# Side-chain requirements for a nanobody against restriction endonuclease subunit S

A binder at this site on restriction endonuclease subunit S from Enterobacterales faced two kinds of chemistry: nonpolar side chains on helices and strands, and a loop that mixed small polar residues with a tryptophan. Every structure and effect described here was computed rather than measured.

Target sequence, possibly a single domain: MSWPMVKLGDVLSIIRGITFKPNDQVEPLSEGSTIVMRTKNVQRSGLDISDLIAVPNSFIKRDEQYLRPEDMLISSANSWDLVGKISFIEKLPANSTAGGFISIIRAKKEKVIPKYLYYWLPLEHT

Starting nanobody: QVQLVESGGGSVQAGGSLRLSCAASGTDFIIVALGWFRQAPGKEREGVAALFILAGSTYYADSVKGRFTVSLDNAKNTVYLQMNSLKPEDTALYYCAAKAIYLDSSGRLVAYDYWGQGTQVTVSA

Predicted complex (target, then binder):
């Protein structure tokens, strides 16, 4: 785990999405349900909320698995072409979580970005 | 940026073994996939093996399953391809590849593919 998160791991947490089966799905926005963001919802142009699914709240085992504004979702698909697609979350349609092929990238509580990360890294990539 | 340096290529007789290494260096990125690709003369580059870091899974091309093993040494920032029971058909230029994410100047995470220069593997009959 340490190698994939060189330096960024000091300011970001990565949280795996939940596991569920197709038969576990319930109607989105129903009482006691949580929206599940899947790979189709994670687009480089932003979070696509046009087709949603949900699971019962009992499938969320840890509070950190609930999505929050300013989280980023990254595809963890088993495909070279699909892995690494990222969407930034500005707002959510309802209580939401990430599915099994999605990971949550979240800033750690100190919200301070290391100075060298912003001043150094962005110049090399733009 | 990620820099990838392959080593461990060479010549071997059919049935032999080689271990390729790929040392990764650089700052301020998250690697989400590491893999090995190969290109034989006159053929298109093909995926051989990959580690999908976030899923914790591996991929192998059908032609190498059971013979090749990809692994990662986190302490050395090095990915390996152990190649056993080598065949002449495995002769190719082998490339290490990484898909990594970094923060761009706007604070968004973006993914990018990085490639090594390649290391030659030659398997004689």

Residues were numbered sequentially along each chain, not by an antibody scheme. Each variant was made from the working design, the best so far, with replacements in the nanobody's binding loops (CDR1, CDR2 and CDR3).

## 1. G35Y and Y102N

Gly35 in CDR1 grazed target Trp80, while Tyr102 in CDR3 had no steady contact. The variant ranked worse than the starting design and could not be placed confidently. A tyrosine ring may have crowded Trp80, although neither replacement was tested alone.

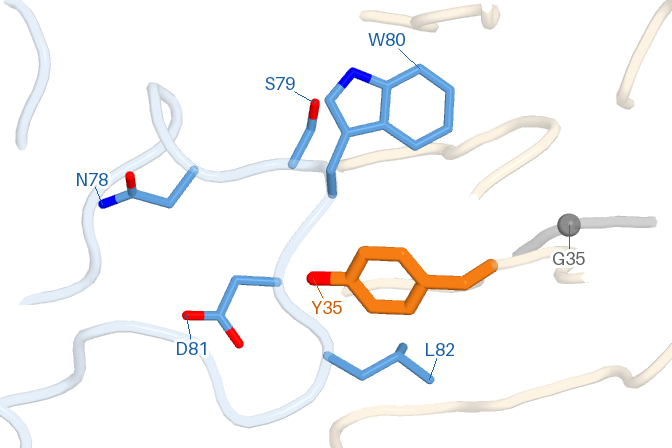
G35Y near target Ser79, Trp80 and Asp81, with the old residue gray, the new one orange and the target blue. These views use one predicted model apiece and draw its polar contacts as dashes; the description keeps to bonds found in a majority of the models.

## 2. L54H and S105I

Leu54 in CDR2 lay against target Ile14, Ile74 and Ser76 and formed a backbone hydrogen bond to Arg16. Binder Ser105 lacked a regular partner. This pair ranked worse, and its pose was uncertain. Histidine was plausibly too polar for the isoleucines on the target's strands.

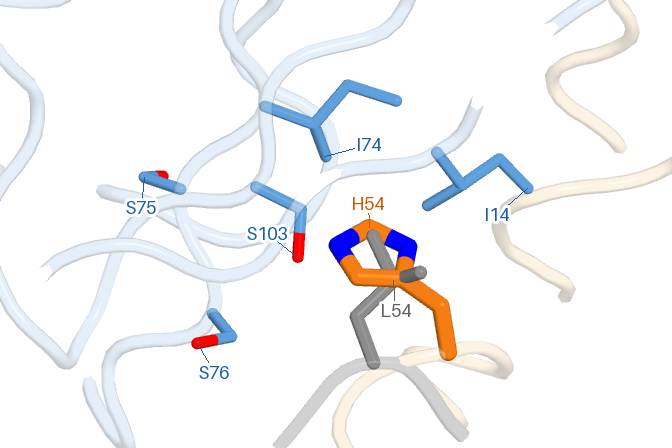
L54H beside target Ile14, Ile74 and Ser76.

## 3. A33D and F52S

Ala33 in CDR1 touched target Trp80, and Phe52 in CDR2 covered loop residues Asn78, Ser79, Trp80 and Val83 of the target. The result ranked far worse. No reliable complex emerged, but putting a charge beside tryptophan and removing a broad ring could both have been costly.

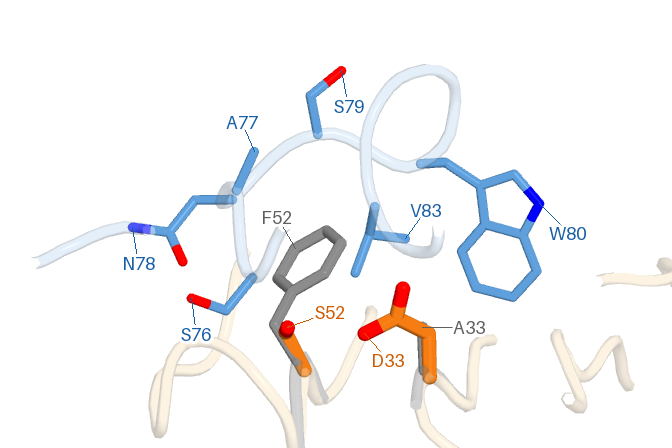
F52S and A33D laid onto the earlier pose, with target Asn78, Ser79, Trp80 and Val83.

## 4. L103G and Y114M

In CDR3, Leu103 contacted target Leu8 and Leu117, whereas Tyr114 made no lasting contact. The variant ranked about the same and was not kept. Gly103 only brushed target Trp120, and Met114 found no steady partner, suggesting that the leucine had contributed little.

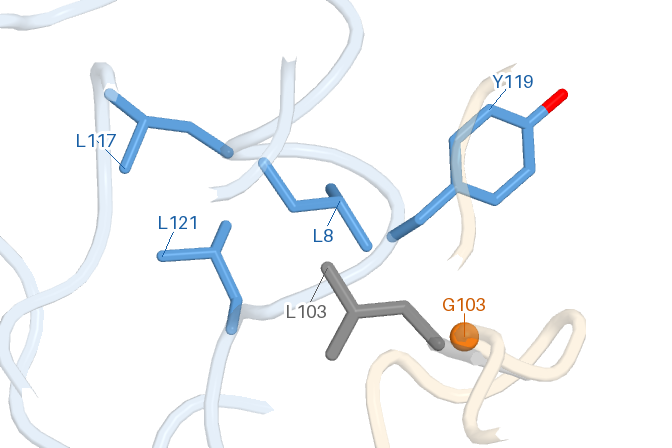
L103G with target Leu8, Leu117, Tyr119 and Leu121.

## 5. L54P and Y102F

Binder Leu54 supplied packing against target Ile14 and Ile74 and the backbone bond to Arg16; binder Tyr102 had no consistent contact. With both replaced, the design ranked far worse and lacked a dependable pose. Proline restricts the backbone and has no amide hydrogen, so it may have distorted CDR2.

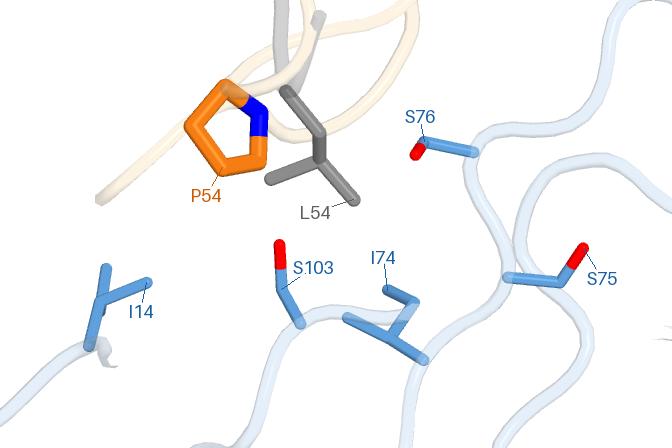
L54P near target Ile14, Ile74 and Ser76.

## 6. I31Y and F52H

Ile31 in CDR1 had no stable partner, while binder Phe52 spanned target Asn78 through Trp80, along with Val83. The variant ranked worse. Its placement was unresolved, though histidine's smaller, more polar ring probably covered that loop less well.

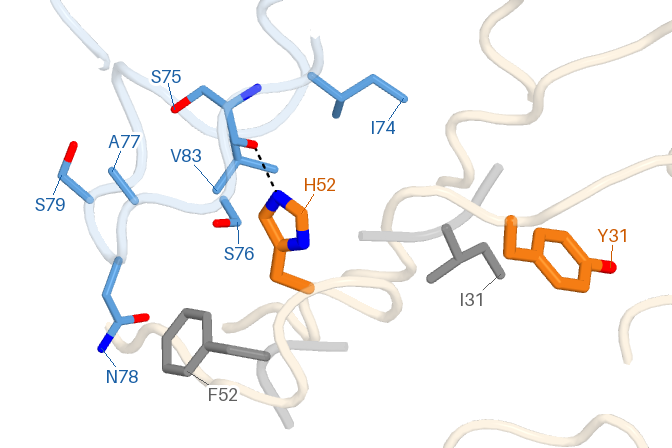
F52H and I31Y with target Ile74, Asn78, Ser79 and Val83.

## 7. L103F and Y112S

Binder Leu103 rested on target Leu8 and Leu117, and Tyr112 in CDR3 had no persistent contact. This variant ranked better and became the working design, carrying both replacements forward. Phe103 packed against target Leu8, Ser112 remained unengaged, and binder Val32 lost its packing with target Val83. A larger ring may have suited the nonpolar helical surface, but the contacts did not explain the gain or show which replacement produced it.

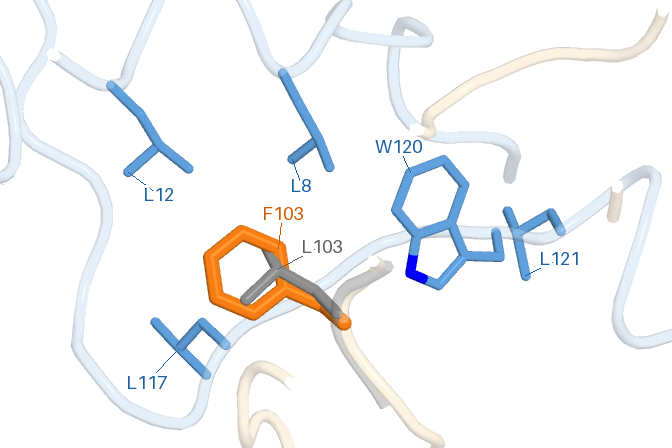
L103F among target Leu8, Leu12, Leu117 and Trp120.

## 8. L54W and G107K

Binder Leu54 sat against target Ile14, Ile74 and Ser76, and Gly107 in CDR3 skimmed target Tyr116. The pair ranked far worse than the new working design. Trp54 kept those packing partners and reached target Ser103, but the Arg16 bond disappeared, and binder Ile101 lost target Ile86. Lys107 only grazed target Tyr116, Leu117 and Trp120. The bulky indole may have pushed the backbone out of position.

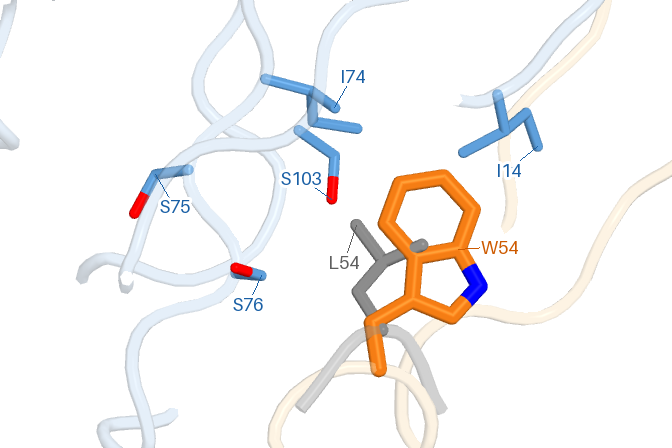
L54W with target Ile14, Ile74, Ser76 and Ser103.

## 9. S57I and A97W

Ser57 in CDR2 hydrogen-bonded to target Asn78, and Ala97 in CDR3 touched target Trp80. Replacing them gave a design that ranked worse. Ile57 met Asn78 without a hydrogen bond. Binder Trp97 and Tyr59 packed against Trp80, but Ala33 and Lys99 no longer did, and Ile101 lost target Ile74. The added bulk apparently displaced existing packing.

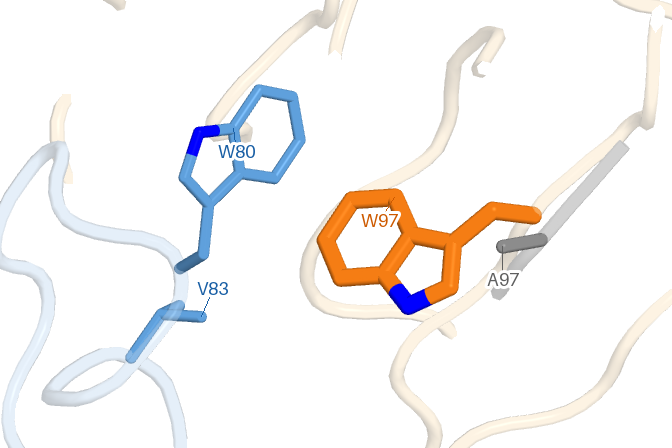
A97W beside target Trp80 and Val83.

## 10. L54N and S57N

Within CDR2, Leu54 covered target Ile14, Ile74 and Ser76, and Ser57 bonded to target Asn78. The variant ranked far worse. Asn54 retained the backbone bond to target Arg16 but lost the packing, while Asn57 touched Asn78 without bonding. The backbone bond therefore seemed insufficient without the side-chain interactions.

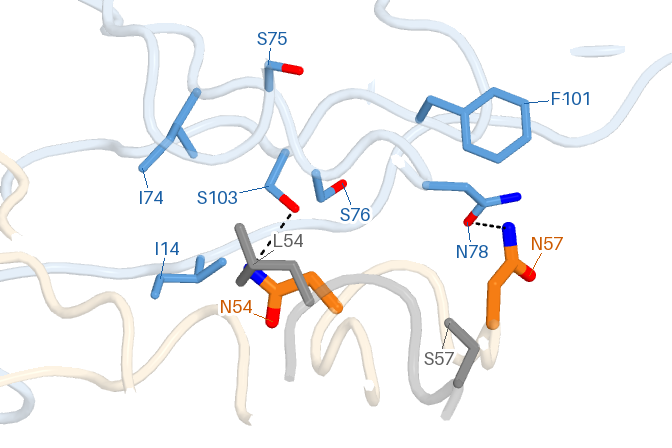
L54N and S57N with target Ile14, Ile74, Ser76 and Asn78.

## 11. I30L and G107I

In the working design, Ile30 of CDR1 contacted target Leu8 and Gly9, and binder Gly107 lightly touched target Tyr116. This combination ranked worse. Leu30 moved onto target Ile14, which binder Leu54 ceased to contact, and Ile107 had no steady partner. Different branching at position 30 may have disturbed the neighboring packing.

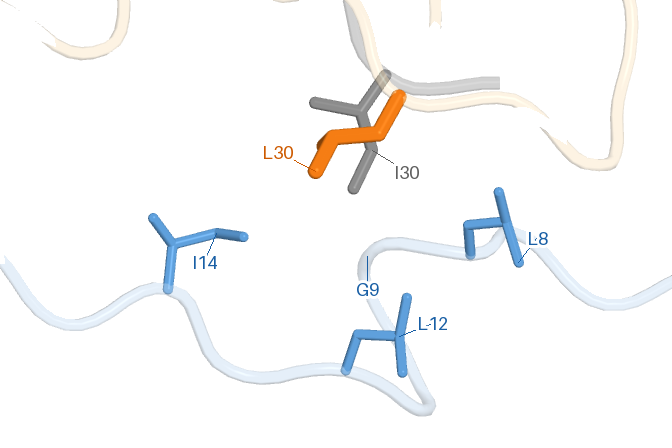
I30L near target Leu8, Gly9, Leu12 and Ile14.

## 12. I30F and F52H

Binder Ile30 met the target helix at Leu8 and Gly9, while binder Phe52 lay across the target's Trp80 loop. The design ranked far worse, with no trustworthy pose. Histidine at 52 had also accompanied a decline in variant 6, which suggested a preference for phenylalanine there; a ring at 30 may have added crowding.

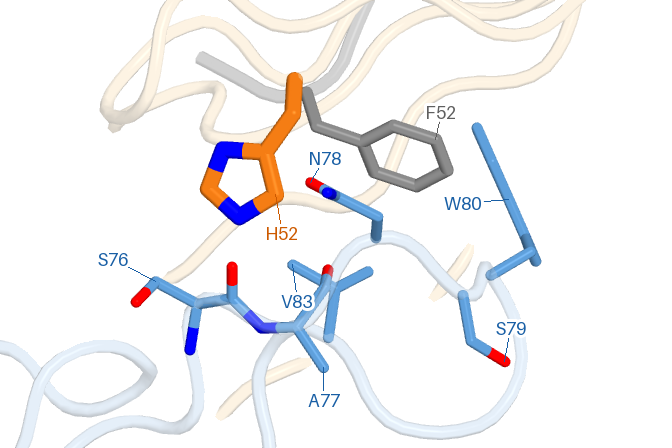
F52H laid onto the earlier pose, with target Asn78, Ser79, Trp80 and Val83.

## 13. A33N and G107A

Binder Ala33 sat against target Trp80, and binder Gly107 just reached target Tyr116. The variant ranked far worse, and its orientation was uncertain. As with aspartate in variant 3, a larger polar group at 33 may not have fitted beside the indole, although losing glycine's flexibility could also have mattered.

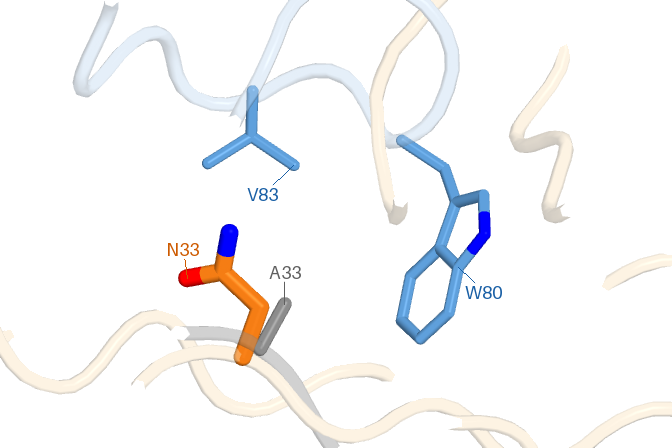
A33N laid onto the earlier pose, beside target Trp80 and Val83.

## 14. L54K and F103L

Binder Leu54 engaged target Ile14, Ile74 and Ser76, and binder Phe103 engaged target Leu8. Together the replacements ranked far worse and left no well-defined complex. Burying lysine's charge against isoleucines was a likely penalty, possibly compounded by the reversion at 103.

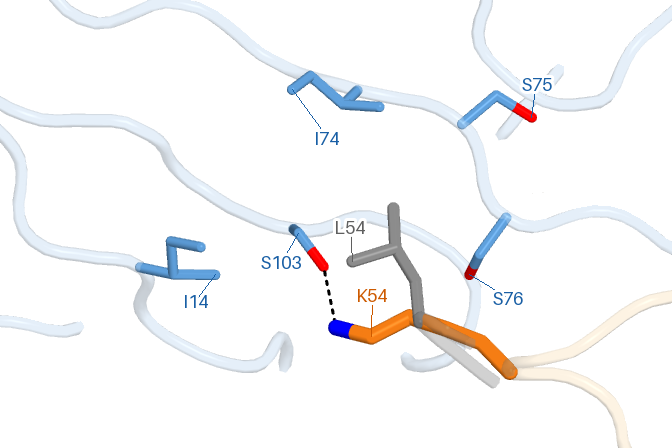
L54K with target Ile14, Ile74 and Ser76.

## 15. L54V and D104Y

Binder Leu54 reached target Ile14, Arg16, Ile74 and Ser76, whereas Asp104 in CDR3 had no regular contact. This variant ranked far worse. The pose shifted, Val54 kept only Ser76, Tyr104 brushed target Trp120, and binder Leu109 lost target Ile86. Valine, though nonpolar, was probably too short to reach the isoleucines.

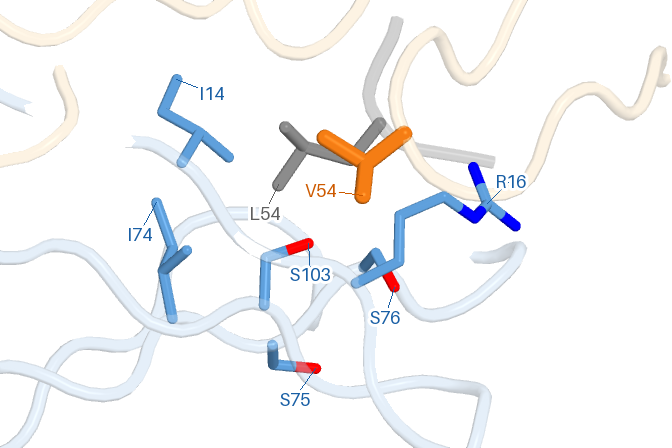
L54V near target Ile14, Arg16, Ile74 and Ser76.

## 16. F103L and D104N

Binder Phe103 leaned on target Leu8, while its neighbor Asp104 lacked a steady partner. The pair ranked worse. Neither new residue held a consistent target contact. This supported a role for phenylalanine in the gain of variant 7, although D104N prevented a clean attribution.

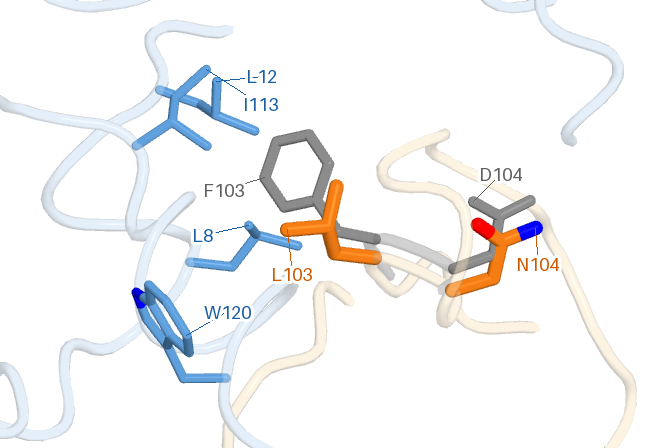
F103L and D104N with target Leu8, Leu12, Ile113 and Trp120.

## 17. V32I and A55Q

Val32 in CDR1 made only glancing contact with target Ile74 and Val83, and Ala55 in CDR2 formed a backbone hydrogen bond to target Arg16. The variant ranked better, and both replacements were kept. Ile32 packed against Val83. In place of the Arg16 bond, Gln55 hydrogen-bonded to target Ser76 and the Gly100 backbone and lay against Ser76, Asn78 and Phe101. Glutamine's reach and isoleucine's extra carbon could each have helped.

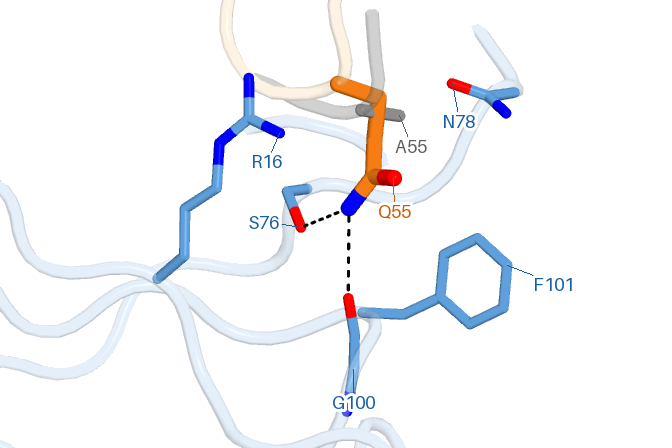
A55Q among target Arg16, Ser76, Asn78, Gly100 and Phe101.

## Final design and target preferences

Variant 17 was the best overall, carrying V32I, A55Q, L103F and Y112S. It ranked far better than the start, and its interface was predicted with moderate confidence.

Final sequence: QVQLVESGGGSVQAGGSLRLSCAASGTDFIIIALGWFRQAPGKEREGVAALFILQGSTYYADSVKGRFTVSLDNAKNTVYLQMNSLKPEDTALYYCAAKAIYFDSSGRLVASDYWGQGTQVTVSA

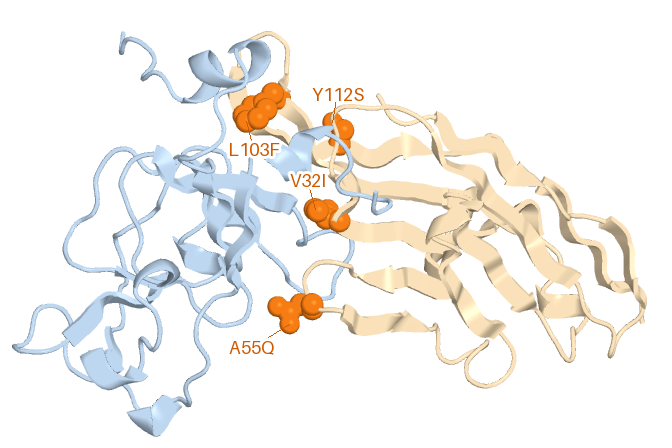
The final complex, with the target pale blue, the binder pale orange and side chains that differ from the start as orange spheres.

Because replacements came in pairs, preferences at single positions remained inferences. On the target's strands, the predictions favored leucine at binder position 54, covering target Ile14 and Ile74 while keeping a backbone bond to Arg16. Binder Ile101 and Leu109 extended this nonpolar packing. At the helices, they favored binder Ile30 and an aromatic Phe103, which in the final model contacted target Leu8, Leu12, Tyr116 and Trp120.

Around target Trp80, the favored binder combined small Ala33, Ala50 and Ala97 with aromatic Phe37 and Phe52, hydrogen bonds from Lys99 and Asp113, and Ile32 against nearby target Val83. Polar binder residues suited places with specific partners: Gln55 at target Ser76 and Gly100, and Ser57 at target Asn78. The predictions disfavored variants with polar, charged, shorter or bulkier residues at 54, smaller polar residues at 52, or added bulk at 33, 35 or 97 beside target Trp80.